Designing a nanobody against a Microbacterium PqqD family protein

The target is a PqqD family protein from an unclassified Microbacterium.

Target sequence: MTAGFRVTDRVGVIDEGEVLYAATLPRGPIVVLEGTAALVWREACSGPADTLVERITPLVDAGSIDIAGSVTTFMEDLVARGLLERT

Starting nanobody, numbered sequentially: QVQLQESGGGLVQAGGSLRLSCAASRSVYSIDLANWYRQPPGMQRELVATITNGDTTNYADSVKGRFTISRDRARNTVYLQMNSLKPEDTGVYYCNALISENSWGLRVLYWGQGTQVTVSS

This is the structural model for those sequences.
Amino acid sequence: MTAGFRVTDRVGVIDEGEVLYAATLPRGPIVVLEGTAALVWREACSGPADTLVERITPLVDAGSIDIAGSVTTFMEDLVARGLLERT
Amino acid sequence: QVQLQESGGGLVQAGGSLRLSCAASRSVYSIDLANWYRQPPGMQRELVATITNGDTTNYADSVKGRFTISRDRARNTVYLQMNSLKPEDTGVYYCNALISENSWGLRVLYWGQGTQVTVSS
Repeated sequence: MTAGFRVTDRVGVIDEGEVLYAATLPRGPIVVLEGTAALVWREACSGPADTLVERITPLVDAGSIDIAGSVTTFMEDLVARGLLERT
Repeated sequence: QVQLQESGGGLVQAGGSLRLSCAASRSVYSIDLANWYRQPPGMQRELVATITNGDTTNYADSVKGRFTISRDRARNTVYLQMNSLKPEDTGVYYCNALISENSWGLRVLYWGQGTQVTVSS
């Protein structure tokens, strides 16, 4: 069974490749994602949640930083903002 | 989430000075771009001043030489020093800021709620 993330209803997304823009319509603040933030958003929306950290880890240069904790905190933030929701 | 709060508005006589502040409600990674706008009575909002992350500033022609935008990075606060005020400077002053909330490249554009500036003759 595959849990994942999807863009919340009433959230507009414009993905311009290097930069991703998202906002809750009609009046939510504009969120700008690039770099690691955009990468994590795209991976979260295109694959299973239970492999998200595994898919992100080789794509970032984290050194000794806790990638799993950082991804978890970031995803919780996106959900709390109402931009993404868990499926 | 971050909120921006303007302060420092009020009533002042022509020729006077005011200093506006726009403070983030909590620590942020950086303020990448900040702007002051004003809305005179019965008119559309207009850009007054801009400061970039690299501290490059730009001003509307109507305020050059009289207004100065600046910032205090430690306090996550942007300022607008307004000198030699004129009745035409009357309006509601708004700040907005593009704020990096983490090191991963997530930035959010926030607006303040505005502060009234009234310049009497």

All structures and outcomes here are computed predictions, and none was measured in an assay.

Round 1 changed L106->M in the nanobody's CDR3, and predicted affinity was higher. Leucine had rested against target V31 and F74. Methionine kept both and also reached L33, L78 and R81, so its longer, flexible side chain probably fitted the largely hydrophobic surface between the target's strand and helix better. This design became the incumbent.

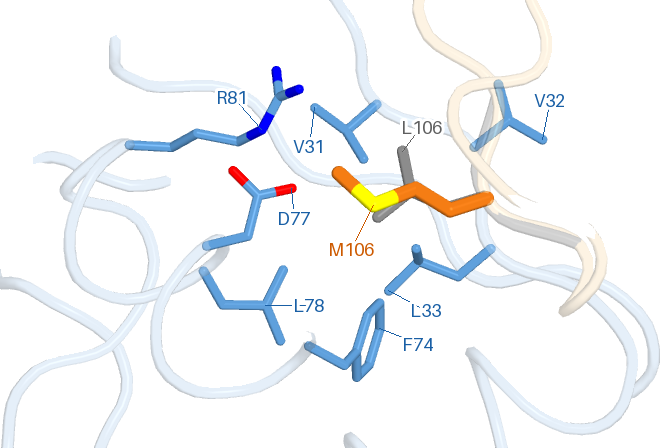
L106->M near target V31, L33, F74, L78 and R81, with the old side chain gray, the new one orange and target residues blue. The close-ups each come from a single predicted structure, whose polar contacts are dashed; some don't hold up in repeat predictions, and the text doesn't count them.

In round 2, W104->S underperformed the incumbent in silico. This CDR3 tryptophan had lain against target T36, A37, V40, S70, V71 and F74, with backbone hydrogen bonds to T36 and A37. Serine only grazed A37 and F74, and the backbone bond from binder G105 to target E34 went too. A small polar side chain seemingly could not anchor the loop here.

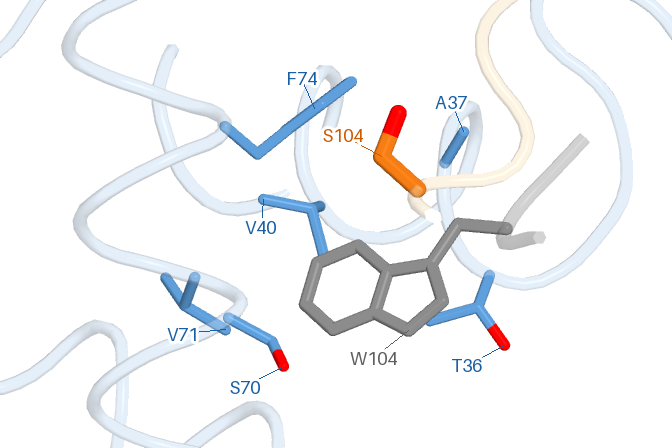
W104->S with target T36, A37, V40, S70, V71 and F74.

Round 3 tried E101->D, also in CDR3, and was predicted to bind more weakly. Aspartate kept the salt bridge to target R81, but binder M106 lost contact with L78 and R81. The shorter acid may have held the bridge at the expense of nearby packing.

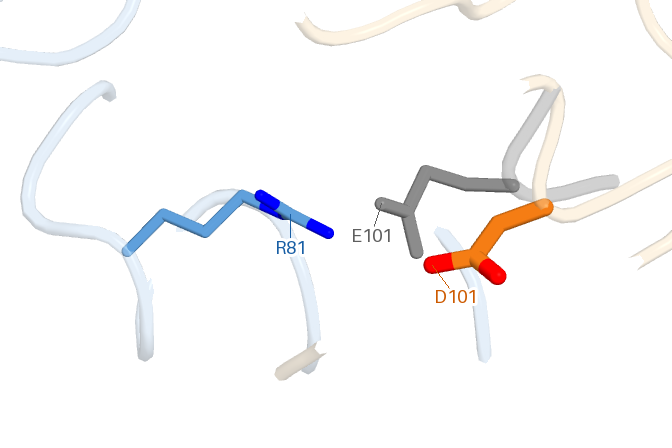
E101->D beside target R81.

With V108->I/Y110->S in round 4, predicted affinity was far lower. In CDR3, the valine had sat against target P29 and V31, and the tyrosine had brushed R81. The variant could not be placed reliably on the target, so there were no new contacts to read, and neither change can be singled out.

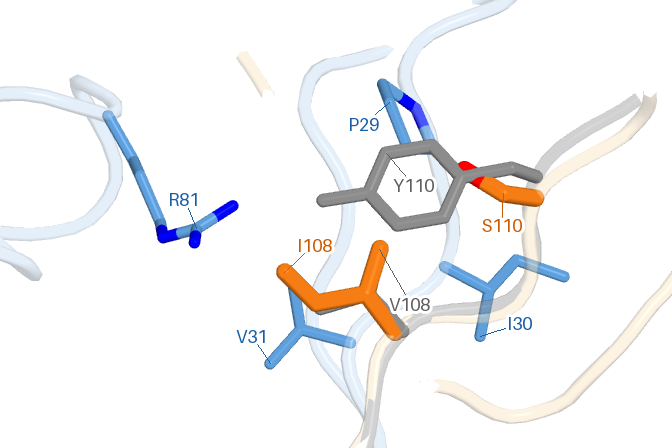
V108->I/Y110->S with target P29, I30, V31 and R81.

N102->Q, in round 5, underperformed in silico. Both amides made only glancing contact with target F74. Elsewhere in CDR3, though, W104 lost its backbone bond to T36 and its packing against A37, and M106 lost L78. The extra methylene may have disturbed the loop without adding anything itself.

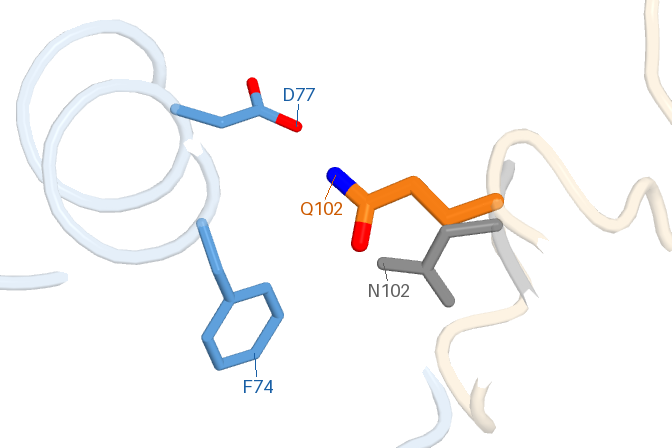
N102->Q near target F74 and D77.

Round 6 made L98->F near the start of CDR3, and predicted affinity was lower. Leucine had hardly reached target V32, whereas phenylalanine settled against it, as did binder R107. M106 meanwhile lost L78. These contacts do not clearly explain the decline.

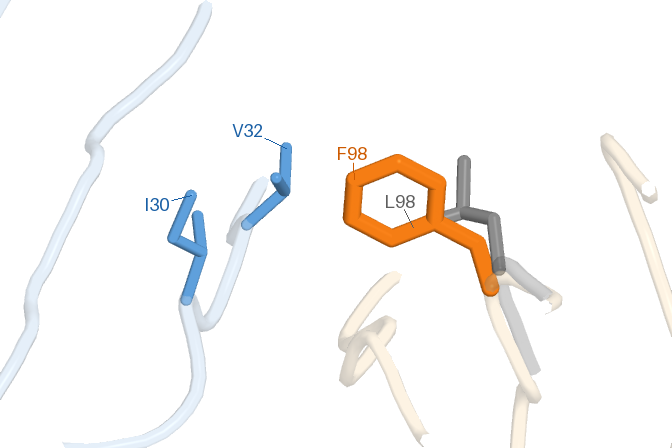
L98->F beside target I30 and V32.

In round 7, R107->S left predicted affinity about the same, and the incumbent stayed. Serine gave up the salt bridge to target E34 but preserved the backbone hydrogen bond to V32 in the target's strand. That suggests the bridge was worth little, as is common where water competes for the charges.

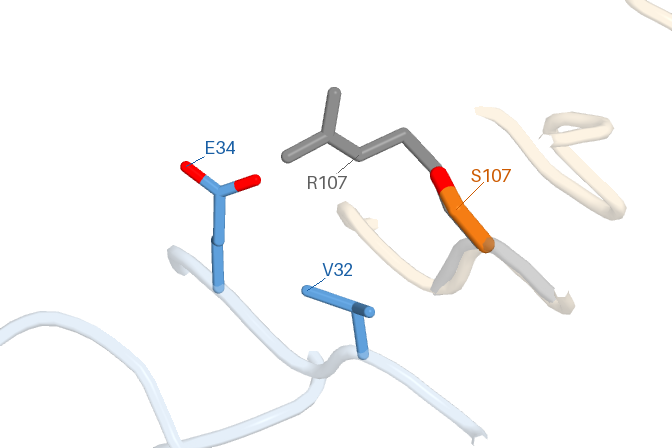
R107->S with target V32 and E34.

Round 8 tested W104->F, which performed on a par with the incumbent in silico and was not kept. Phenylalanine touched the same target residues as tryptophan and retained the backbone bond to A37, though not the one to T36. A smaller hydrophobic ring was apparently enough.

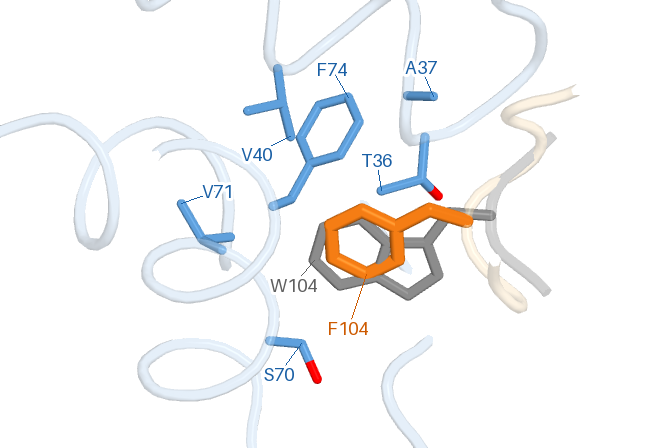
W104->F among target T36, A37, V40, S70, V71 and F74.

The G105->A variant of round 9 was predicted to bind much more weakly. Alanine kept glycine's backbone bond to target E34 and added packing there, but binder W104 lost its backbone bonds to T36 and A37, and M106 lost L78. Glycine allows backbone angles and close approaches that other residues resist, and this part of CDR3 probably needs that freedom.

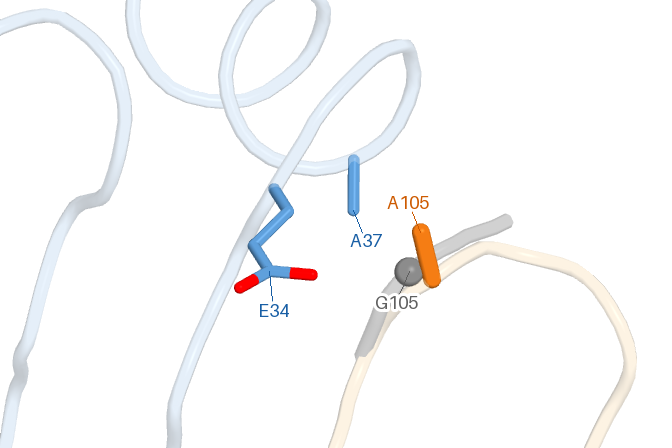
G105->A near target E34 and A37.

Round 10 combined L98->F/W104->F and underperformed in silico. F98 again met target V32, while F104 covered most of tryptophan's site but missed V40 and the bond to T36. Binder M106 lost L78 and R81. Since W104->F alone had been neutral and L98->F alone unfavorable, the latter was the likelier cause.

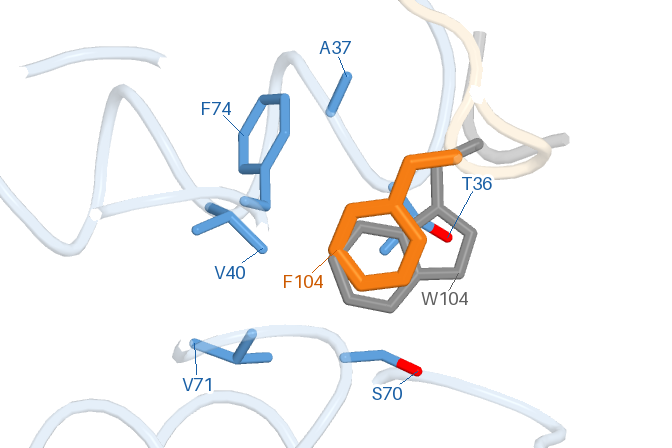
The W104->F change of this pair, with target T36, A37, V40, S70, V71 and F74.

For L109->R in round 11, predicted affinity was far lower. This CDR3 position kept its backbone bond to target I30, and no other contact changed, so the contacts leave the drop unexplained. A charged side chain may simply be a poor neighbor for a nonpolar isoleucine.

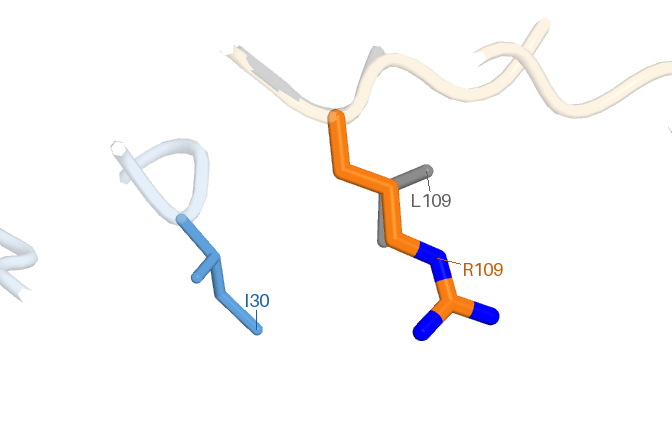
L109->R beside target I30.

Round 12 introduced W104->I, which was predicted to bind more tightly and became the incumbent. Isoleucine stayed against target T36, A37 and F74 and kept the backbone bond to A37. It gave up V40, S70, V71 and the bond to T36, while binder M106 lost L78 and binder E101 sat near the like-charged D77. The contacts do not account for the gain, although a compact hydrophobic side chain may seat more easily between these helices.

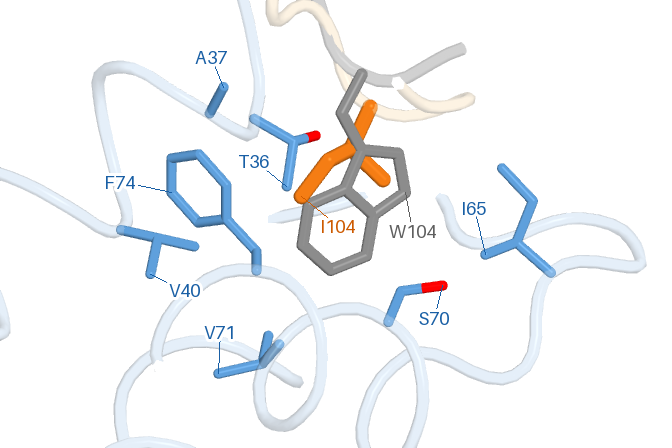
W104->I with target T36, A37, V40, I65, S70, V71 and F74.

Round 13 returned to E101->D, now alongside I104, and predicted affinity was far lower. This time aspartate lost the salt bridge to target R81 while remaining near the negative D77. Binder Q1 picked up a hydrogen bond to R81, evidently a poor substitute. Both aspartate results suggest that glutamate's extra reach matters.

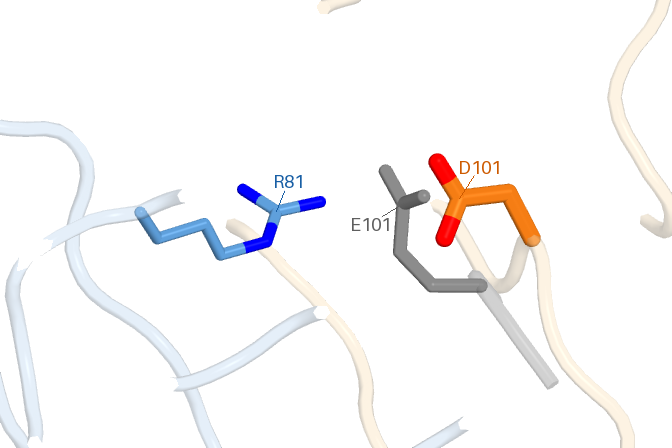
E101->D near target R81.

G105->P/L109->N, in round 14, underperformed by a wide margin in silico. The original residues had made backbone bonds to target E34 and I30, respectively, but the variant had no dependable binding position. Either a stiffened loop or a polar residue beside I30 could have been responsible, and this pair could not separate them.

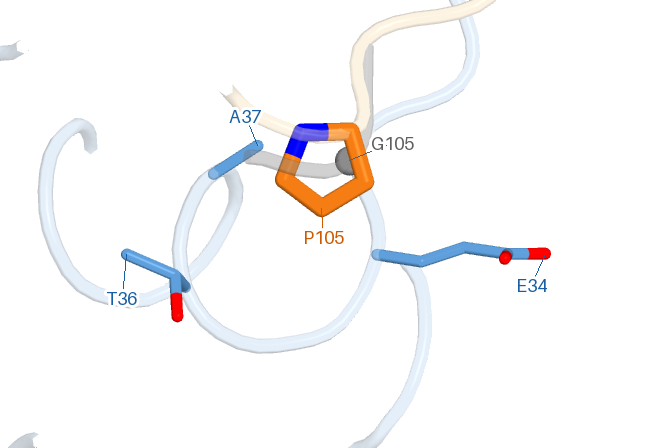
The G105->P change of this pair, near target E34, T36 and A37.

In round 15, N102->F was predicted to bind much more weakly. Where asparagine had only skimmed target F74, phenylalanine pressed against T73, F74 and D77. Binder M106 regained L78, while V108 lost P29. The added contact did not help, and together with the glutamine result it hints that larger residues here shift the loop unfavorably.

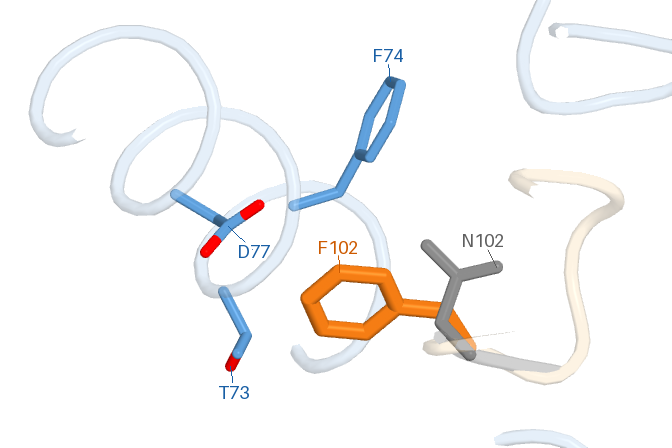
N102->F with target T73, F74 and D77.

Round 16 tested G105->P alone, and predicted affinity was again far lower, with no trustworthy placement on the target. Proline was therefore enough to do the damage without L109->N. Its ring restricts the backbone and removes the amide hydrogen, which probably conflicts with a position where glycine had bonded to target E34.

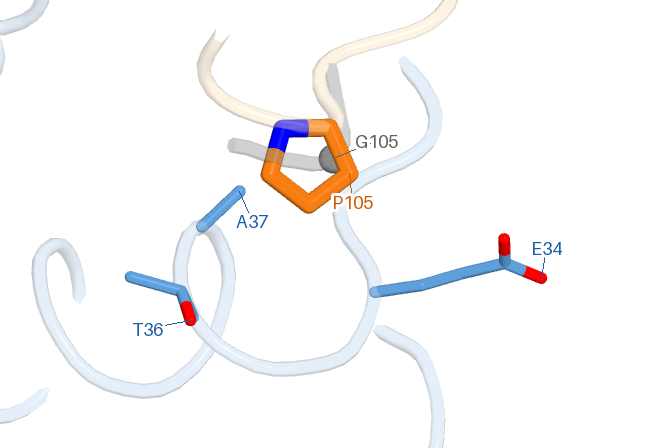
G105->P with target E34, T36 and A37.

Round 17 paired S100->A/L109->W, which outperformed the incumbent in silico and replaced it. CDR3 position 100 had no consistent target contact as either residue. Tryptophan kept the backbone bond to target I30 and added packing against it. Binder I104 gained a backbone bond to T36, and V108 lost P29. Covering I30 with a broad hydrophobic ring is a plausible explanation, but alanine could have helped shape the loop, and neither change was tested alone.

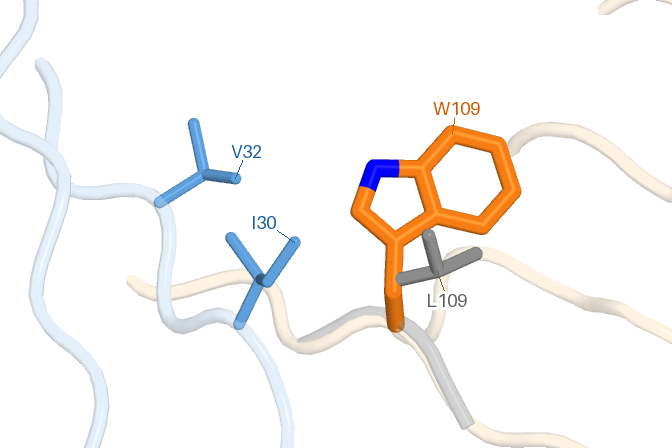
The L109->W change of this pair, beside target I30 and V32.

With I104->V/M106->Y in round 18, the design was predicted to bind much more weakly. Tyrosine kept methionine's contacts, added target D77 and L78, and hydrogen bonded to R81. Valine, however, held only F74, losing the packing and backbone bonds at T36 and A37, and binder G105 lost its bond to E34. Valine may have been too small, or tyrosine may have levered the loop away.

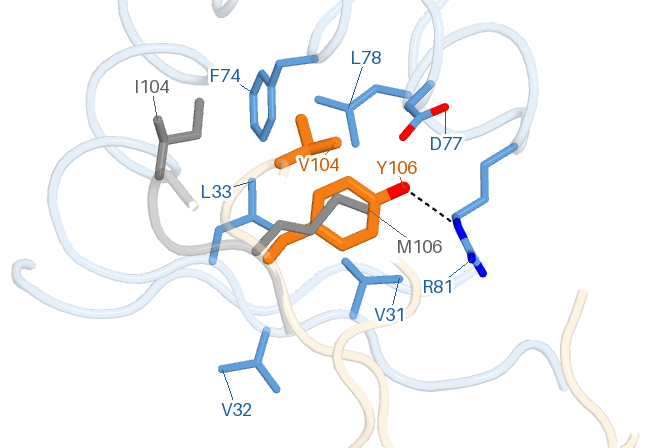
I104->V/M106->Y, with target V31, L33, F74, D77, L78 and R81.

The best design overall was that of round 17, carrying S100->A/W104->I/M106 from the earlier L106->M, and L109->W. Its predicted affinity was far higher than that of the starting nanobody, and its interface was modelled with confidence.

Final sequence: QVQLQESGGGLVQAGGSLRLSCAASRSVYSIDLANWYRQPPGMQRELVATITNGDTTNYADSVKGRFTISRDRARNTVYLQMNSLKPEDTGVYYCNALIAENSIGMRVWYWGQGTQVTVSS

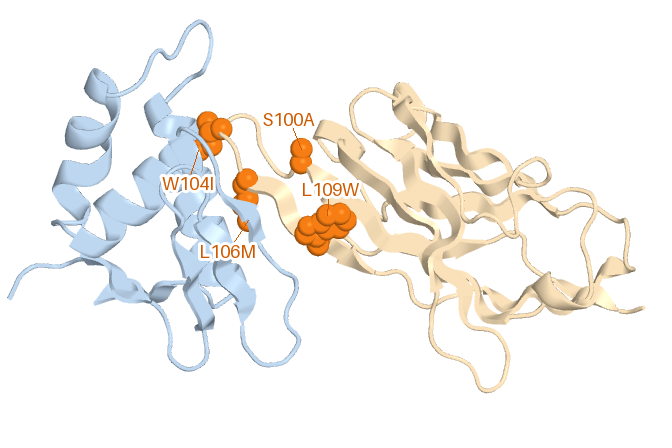
The whole final complex, with the target pale blue, the binder pale orange and the side chains that differ from the start as orange spheres.

For this target, the predictions favor a CDR3 whose backbone runs along the target's edge, with binder positions 104, 105, 107 and 109 hydrogen bonding to T36 and A37, E34, V32 and I30, respectively. Position 104 wants a substantial hydrophobic side chain against T36, A37 and F74, with isoleucine ahead of the aromatics. Position 105 wants glycine, and 106 favors methionine over leucine across V31, L33 and F74. Glutamate suits 101, facing R81. Position 109 appears to want a hydrophobic residue beside I30, with tryptophan supported only together with A100. V108 and Y110, which in the final model touched V31 and P29 respectively, are safest retained, while the salt bridge from 107 looks optional.

The predictions argue against serine at 104, alanine or proline at 105, aspartate at 101, arginine at 109, and enlarging 98 or 102. Extra contacts alone were a poor guide, since several changes that added them lowered predicted affinity.